Interviewer: The binder covers a patch of helices and adjoining loops on a DnaD domain-containing protein from Bacillaceae.

The target sequence is: MNKQLTDPEFLSFCENAMPIDVVEKFTDNNIRGLENIALRSISTRNKLPANVVNLLVAYFYSHYGNQVYNRNDLARLYDYWASKDVRTMTQAAEMTNEDIEEVLKTLK

The starting design, a 92-residue minibinder, is: SREEEEIFFLDDIIEALASAVSDLEEEGGLSEEEIREALKRHARKLKRKLSPRQFRKLRDRVRELRRKFKNDPEDVYVLSKILDAVEDVFGQ

Predicted structure:
């Protein structure tokens, strides 16, 4: 588990950040191309609060930021958190305790 | 603006196609031909849902993005698979 995701200062950052700013923390400020399009697509779905989306993005990219991953997995994770009615940062932080690889395997 | 909304609409479609490429590649056991045919089925479905103008703009946007992201081999690969499928269907 990445302890950064439960750090109160990081959670405070997520309250008002843009998703691109969050991803840049995990990719050395180097997000370009189709990731930018994917982030905008996820941000317009309006099923999760913006602060929760920021933590979702941090959870995903802290694990996959330097790896090959299935592009559909972020969207699957978004729908999973929406299905659990994740509305607050406290609820979102609890969701990040799950092993992301195990979560994604069960969503396919 | 309406122009920005159209770009966002087209980019959402491209993201869905890119996700389909990822899913097809992850399944394993599919030949290049089978992947191409599956993507063509997606493109045919889009051609039926979109106006001819919208479908042309989709093709043009994929070309534009491939040019813009030419220094990222993964993006070029994905966008090339999408473009091949869209162009095959467009020429029918």
């Amino acid at each position: 588990m990445n302890k950064q995701l439960t750090d109160p200062e990081f959670l405070s950052f997520c309250e008002n950040a843009m998703p691109i700013d969050v991803v840049e923390k995990f990719t050395d400020n180097n997000i370009r191309g189709l990731e930018n399009i994917a982030l905008r697509s996820i941000s317009t779905r309006n099923k999760l609060p913006a602060n929760v989306v920021n933590l979702l993005v941090a959870y995903f990219y802290s694990h996959y930021g330097n790896q090959v991953y299935n592009r559909n997995d972020l969207a699957r994770l978004y729908d999973y958190w929406a299905s659990k009615d994740v509305r607050t940062m406290t609820q979102a932080a609890e969701m990040t305790n799950e092993d992301i690889e195990e979560v994604l395997k069960t969503l396919k | 603006s309406r122009e920005e909304e159209e770009i966002f609409f087209l980019d959402d479609i491209i993201e869905a196609l890119a996700s389909a490429v990822s899913d097809l590649e992850e399944e394993g056991g599919l030949s290049e031909e089978e992947i191409r045919e599956a993507l063509k089925r997606h493109a045919r479905k889009l051609k039926r849902k979109l106006s001819p103008r919208q479908f042309r703009k989709l093709r043009d946007r994929v070309r534009e993005l491939r040019r813009k992201f030419k220094n990222d081999p993964e993006d070029v690969y994905v966008l090339s698979k999408i473009l091949d499928a869209v162009e095959d269907v467009f020429g029918q």

What is that surface like?

Designer: The target's hydrophobic L34 and I37 lie among its positively charged R32, R40, R71 and R76 and its polar N70 and N72. The binder meets this surface with helices 1, 3 and 4. These structures and binding effects, however believable, are computed rather than measured. Each variant is compared with the baseline, the best design so far.

Interviewer: What happens with D to L at position 12, E to T at position 26 and D to Y at position 75?

Designer: Predicted affinity decreases sharply. In the baseline, binder D12 hydrogen-bonds to target S41, binder E26 engages target N70 and K108, and binder D75 bonds to the backbone of target L34. Losing these polar links may matter, but the variant has no reliable placement to inspect.

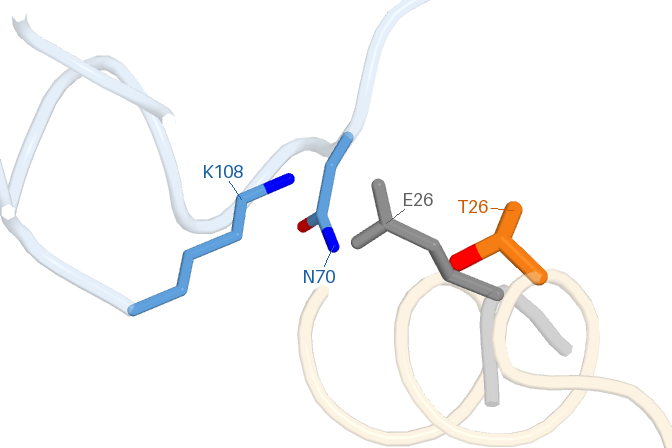
E to T at position 26, overlaid on the baseline pose, with the old side chain gray, the new one orange and target N70 and K108 blue. Only one of the repeated predictions is pictured each time, with dashes for its possible hydrogen bonds; a bond that most other predictions lack is treated as absent in the text.

Interviewer: And D to E at position 23, E to D at position 26 and L to A at position 65?

Designer: There is a large decrease in predicted affinity, and the binding arrangement is uncertain. The helix 1 acids keep their charge but change their reach toward target N70, R76 and K108, while helix 3 loses a leucine that rests on target I37. Any of these could contribute.

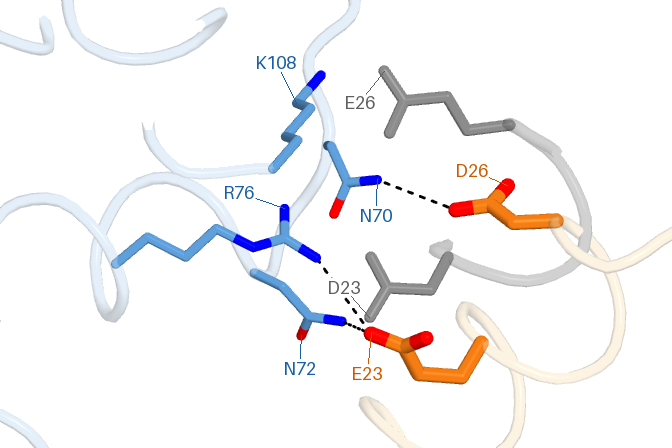
E to D at position 26 and D to E at position 23, with target N70, N72, R76 and K108.

Interviewer: How about E to Y at position 15, E to Q at position 26 and D to I at position 75?

Designer: Predicted affinity decreases steeply. The mutations remove the charges that pair with target R71 and K108, along with the side chain that bonds to target L34's backbone. The modelled complex is too uncertain to show what replaces them.

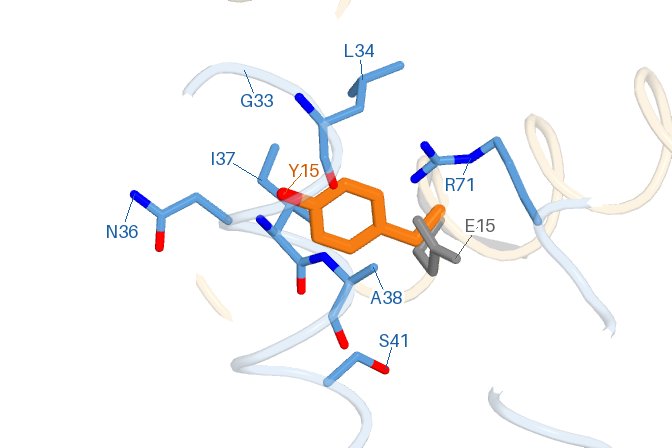
E to Y at position 15, superimposed on the baseline pose near target I37, A38, S41 and R71.

Interviewer: What about F to Y at position 69 and L to F at position 79?

Designer: Predicted affinity increases, making this the baseline. On helix 3, binder Y69 keeps the contact with target G33, reaches target R32 and hydrogen-bonds to target N36. On helix 4, binder F79 covers target G33, L34 and I37, where leucine meets only L34. The added hydroxyl, the broader hydrophobic cover or both may help.

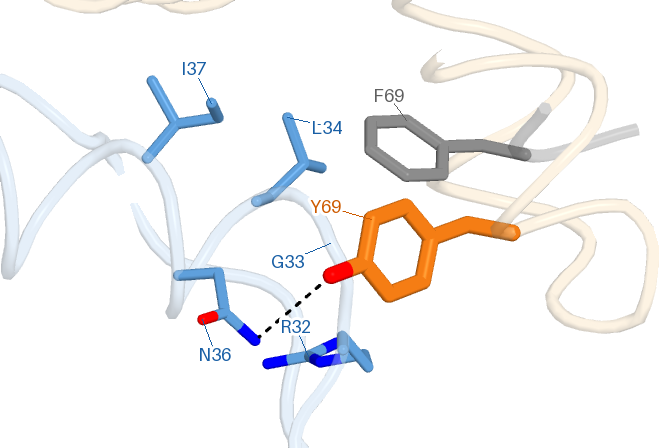
F to Y at position 69, beside target R32, G33 and N36.

Interviewer: Then E to L at position 15, E to T at position 26 and D to N at position 72?

Designer: That greatly decreases predicted affinity and leaves the binder's placement unresolved. It gives up the acids that form salt bridges with target R71 and K108, and neutralizes a loop residue beside target R32. Their separate effects are unknown.

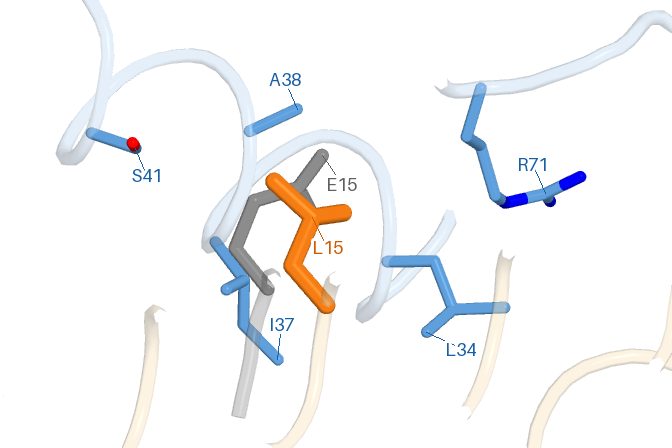
E to L at position 15, with target A38, S41 and R71.

Interviewer: What do S to P at position 19 and E to D at position 26 do?

Designer: Predicted affinity decreases markedly. Binder S19's backbone hydrogen bond to target N72 is lost, and proline may distort helix 1. The shorter binder D26 still bonds to target N70 but loses the salt bridge to target K108. Binder E15's bridge to target R71 also disappears.

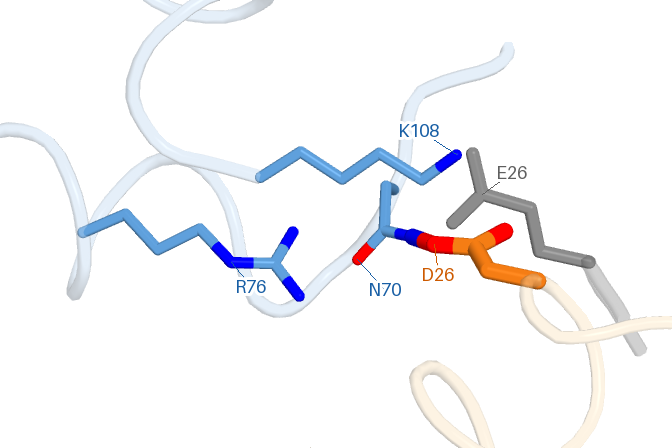
E to D at position 26, near target N70, R76 and K108.

Interviewer: And D to N at position 11, E to N at position 15 and V to G at position 78?

Designer: Predicted affinity decreases heavily, with no dependable bound structure. Neutral asparagines cannot make the baseline's salt bridges to target R40 and R71. Glycine removes a side chain lying against target L34 and may also loosen helix 4.

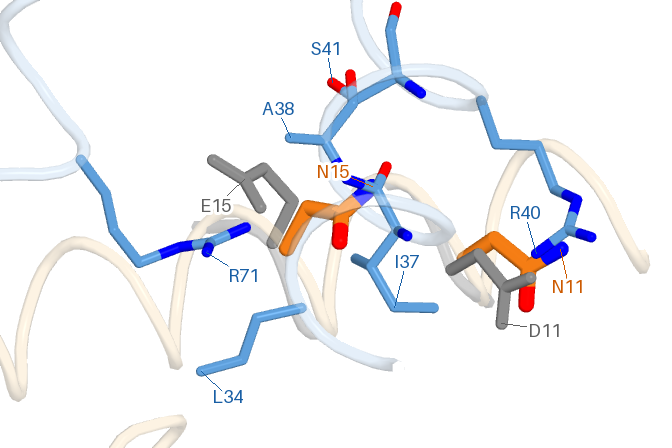
E to N at position 15 and D to N at position 11, overlaid on the baseline pose near target I37, R40 and R71.

Interviewer: How about F to L at position 8, S to E at position 22 and E to Q at position 74?

Designer: Predicted affinity decreases. Binder L8 still touches target R40 and adds target T44. Binder E22 gains a salt bridge to target R71 but loses serine's close fit and bond to that residue's backbone. On helix 4, binder Q74 forfeits the bridge to target R32. The gains apparently fail to cover the losses.

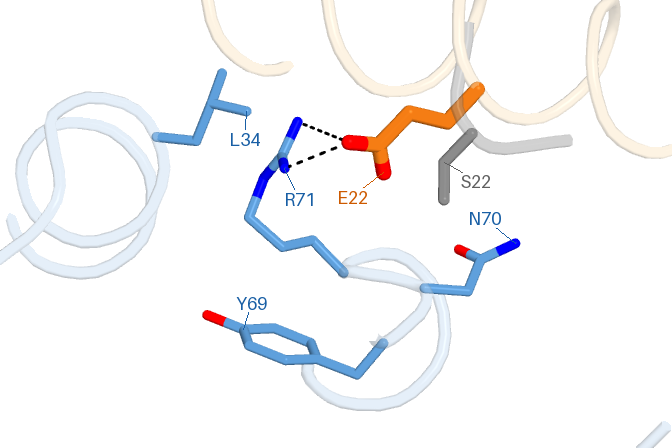
S to E at position 22, beside target N70 and R71.

Interviewer: What comes of E to L at position 15, D to E at position 23 and K to E at position 49?

Designer: An increase in predicted affinity, so all three carry forward. Binder L15 trades the salt bridge with target R71 for hydrophobic contact with target I37 and A38, while binder E74 takes over that bridge. Binder E23 keeps the bonds to target N70 and N72 and pairs with target R76. Position 49, on helix 2, has no lasting contact. The same leucine appears in an earlier losing variant, so its accompanying mutations seem to matter.

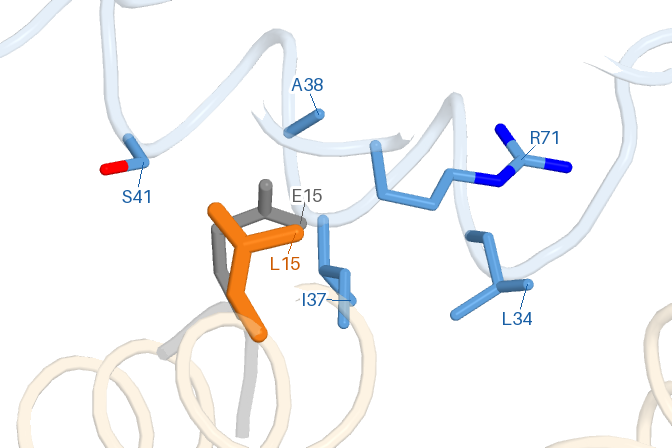
E to L at position 15, with target I37, A38 and R71.

Interviewer: Then S to T at position 19, Y to F at position 69 and E to Q at position 74?

Designer: Predicted affinity decreases sharply, and no clear binding mode emerges. Glutamine cannot keep binder E74's bridges to target R32 and R71, a plausible cause. However, threonine also adds a branch beside target N72, and the ring over target G33 loses its hydroxyl.

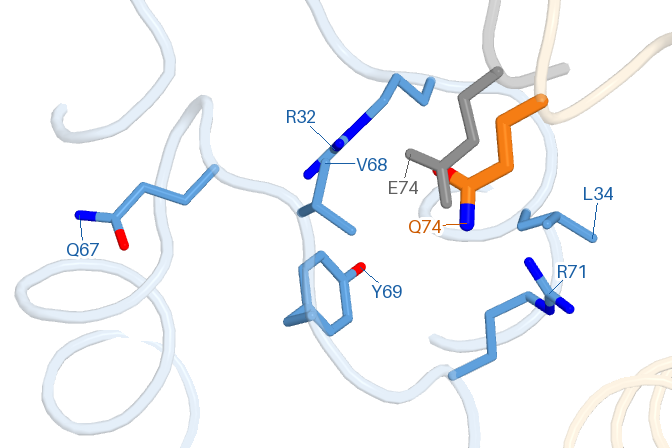
E to Q at position 74, near target R32, V68 and R71.

Interviewer: What about F to E at position 90 alone?

Designer: Predicted affinity increases, and the mutation is kept. Neither residue at this helix 4 position steadily touches the target. Binder S22 regains contact with target R71, but the contacts explain little. Extra negative charge may suit the arginine-rich site.

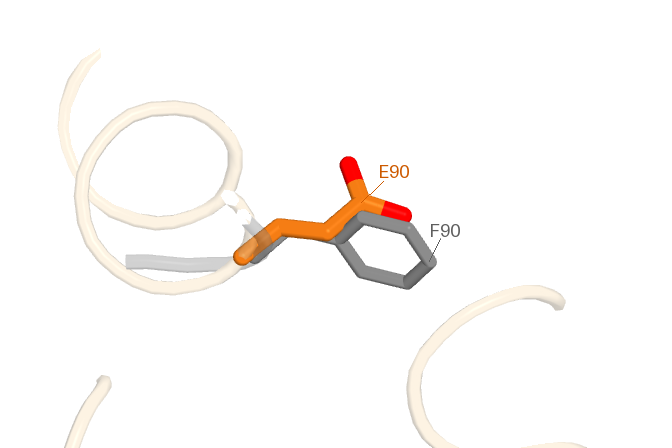
F to E at position 90, with no target residue close enough to show.

Interviewer: And R to E at position 48?

Designer: This increases predicted affinity and joins the baseline. The position, on helix 2, makes no stable target contact before or after, and contacts elsewhere show both gains and losses. Long-range attraction to the positive patch is again only an inference.

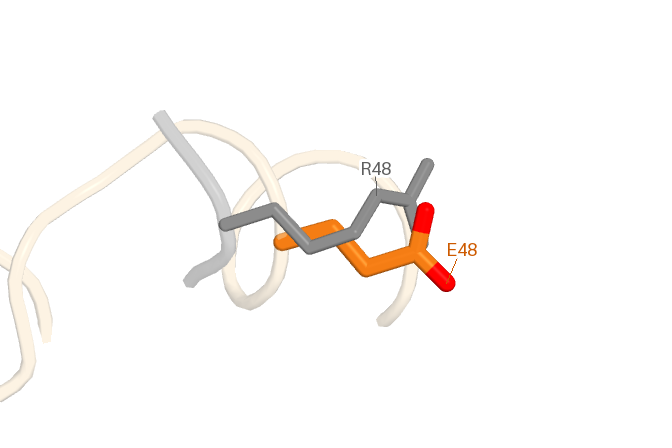
R to E at position 48, with no target residue near enough to draw.

Interviewer: How about S to E at position 22, E to R at position 23 and Y to F at position 69?

Designer: The decrease in predicted affinity is large, and the new contacts are uncertain. Arginine puts a positive charge where an acid pairs with target R76, which could cause repulsion. The serine that bonds to target R71's backbone is also gone, as is binder Y69's hydroxyl.

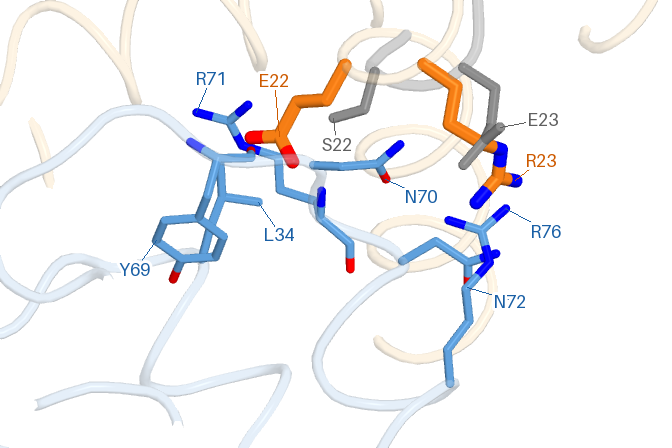
S to E at position 22 and E to R at position 23, superimposed on the baseline pose near target N70, R71 and R76.

Interviewer: What does F to E at position 8 do?

Designer: It decreases predicted affinity. Binder F8 lies against target R40, whereas glutamate forms no bridge there and only grazes target T44. Packing along this arginine seems more useful than offering it another negative charge.

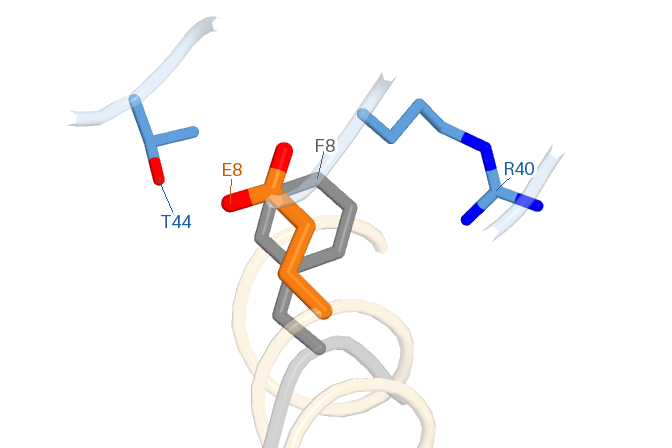
F to E at position 8, beside target R40 and T44.

Interviewer: And D to E at position 72?

Designer: Predicted affinity is essentially unchanged, so the baseline keeps D72. The longer loop side chain still touches target R32 but exchanges that salt bridge for a hydrogen bond to target N30, apparently an even trade.

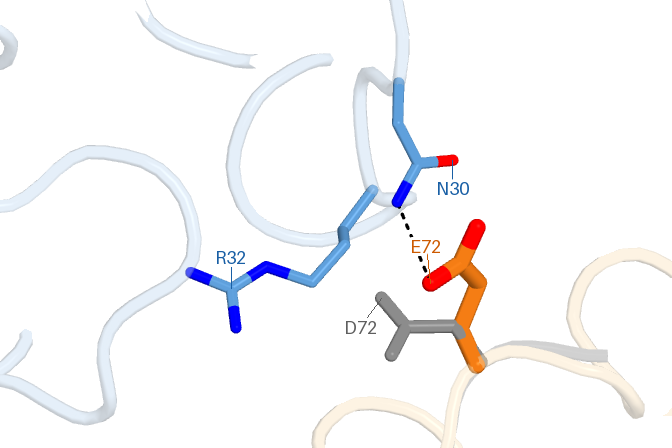
D to E at position 72, with target N30 and R32.

Interviewer: Then D to L at position 11, D to T at position 12 and E to V at position 23?

Designer: Predicted affinity decreases greatly, without a trustworthy model of the complex. Binder D12 only brushes target S41 in the baseline, so the likelier cost is putting hydrophobic residues in place of the acids paired with target R40 and R76.

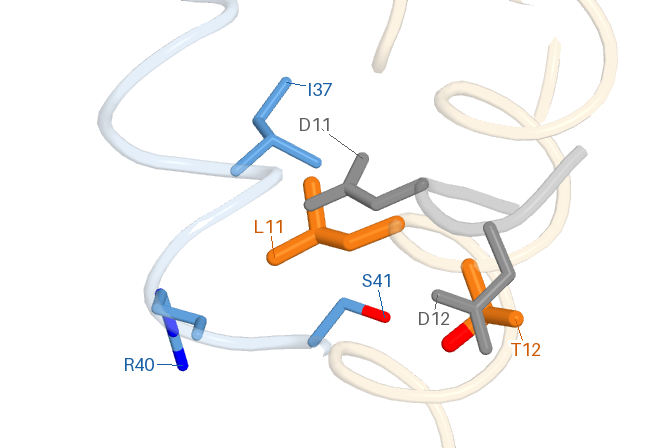
D to L at position 11 and D to T at position 12, near target I37, R40 and S41.

Interviewer: What about D to E at position 11, E to F at position 23 and F to Y at position 79?

Designer: They bring a steep decrease in predicted affinity. Binder E11 preserves the bridge to target R40, and binder Y79 stays against target L34, adding a bond to its backbone. Binder F23, however, loses the links to target N70 and R76, making it the main suspect, though it is not isolated.

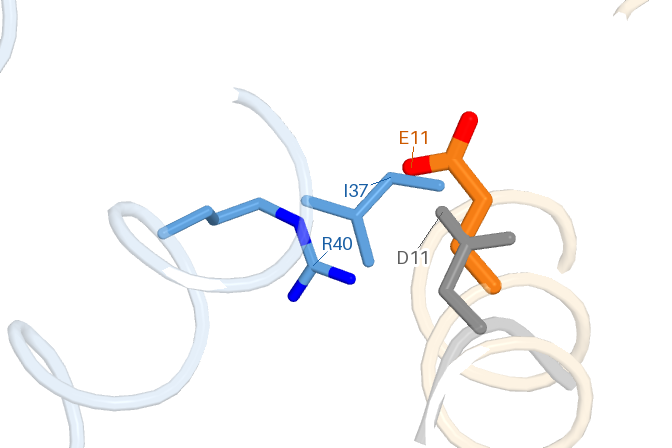
D to E at position 11, beside target I37 and R40.

Interviewer: How about E to D at position 23, D to Y at position 72 and V to F at position 78?

Designer: Predicted affinity increases, giving a new baseline. Binder D23 keeps the links to target N70 and R76 and adds a hydrogen bond to target N72. Binder Y72 gives up the bridge to target R32 but still rests against it and bonds to target N30. Binder F78 spans target L34 and R71, where valine meets only L34. Fuller packing and added hydrogen bonds may both contribute.

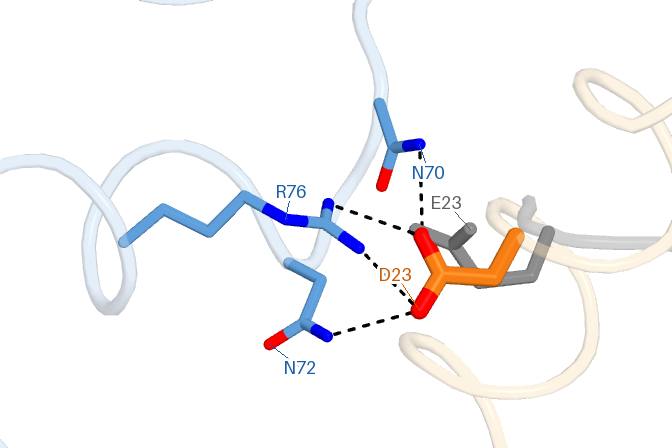
E to D at position 23, with target N70, N72 and R76.

Interviewer: And D to P at position 23?

Designer: Predicted affinity decreases drastically. Proline loses aspartate's links to target N70, N72 and R76 and merely skims target V68, while binder E26 loses its bond to target N70. Proline may also bend helix 1.

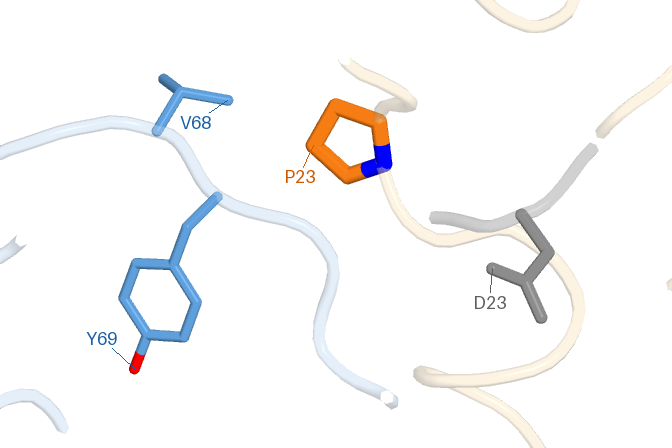
D to P at position 23, with the old binder overlaid on the new pose near target V68 and Y69.

Interviewer: Which design comes out best overall?

Designer: The baseline that brings in binder D23, Y72 and F78. It also carries L15, E48, E49, Y69, F79 and E90. Its predicted affinity is far above the starting design's, and its interface is modelled with confidence.

Its sequence is: SREEEEIFFLDDIILALASAVSDLEEEGGLSEEEIREALKRHARKLKEELSPRQFRKLRDRVRELRRKYKNYPEDVYFFSKILDAVEDVEGQ

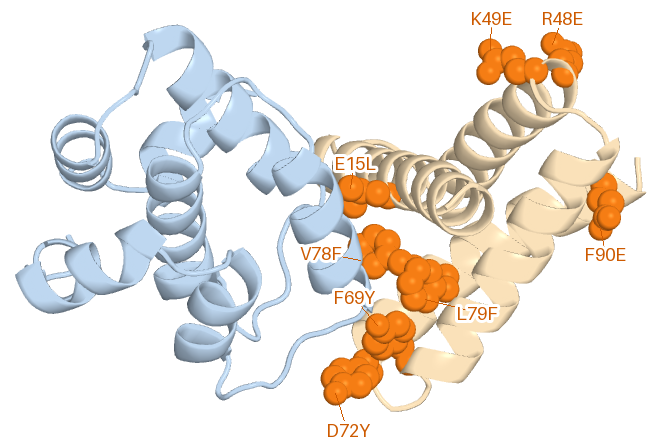
The final complex, with the target pale blue, the binder pale orange and side chains that differ from the start as orange spheres.

Interviewer: So what does this target want from a binder?

Designer: The predictions favor hydrophobic cover over target L34, I37 and A38, supplied by binder L15, A18, F78 and F79, with acids around it. Binder D11 pairs with target R40, binder E74 with target R32 and R71, and D or E at position 23 with target R76. Binder E26 reaches target N70 and K108; every variant replacing it fares much worse, though none changes it alone.

They also favor small serines at binder positions 19 and 22 against target R71's backbone, and aromatic residues at positions 8, 69 and 72 alongside target R40 or R32. Away from the interface, glutamate helps at positions 48 and 90.

The predictions argue against proline in helix 1, a hydrophobic or positive residue at position 23, glutamate at position 8 or 22, and neutralizing position 74. Most of these preferences come from combined mutations, so the firmest are those isolated at positions 8, 23, 48 and 90.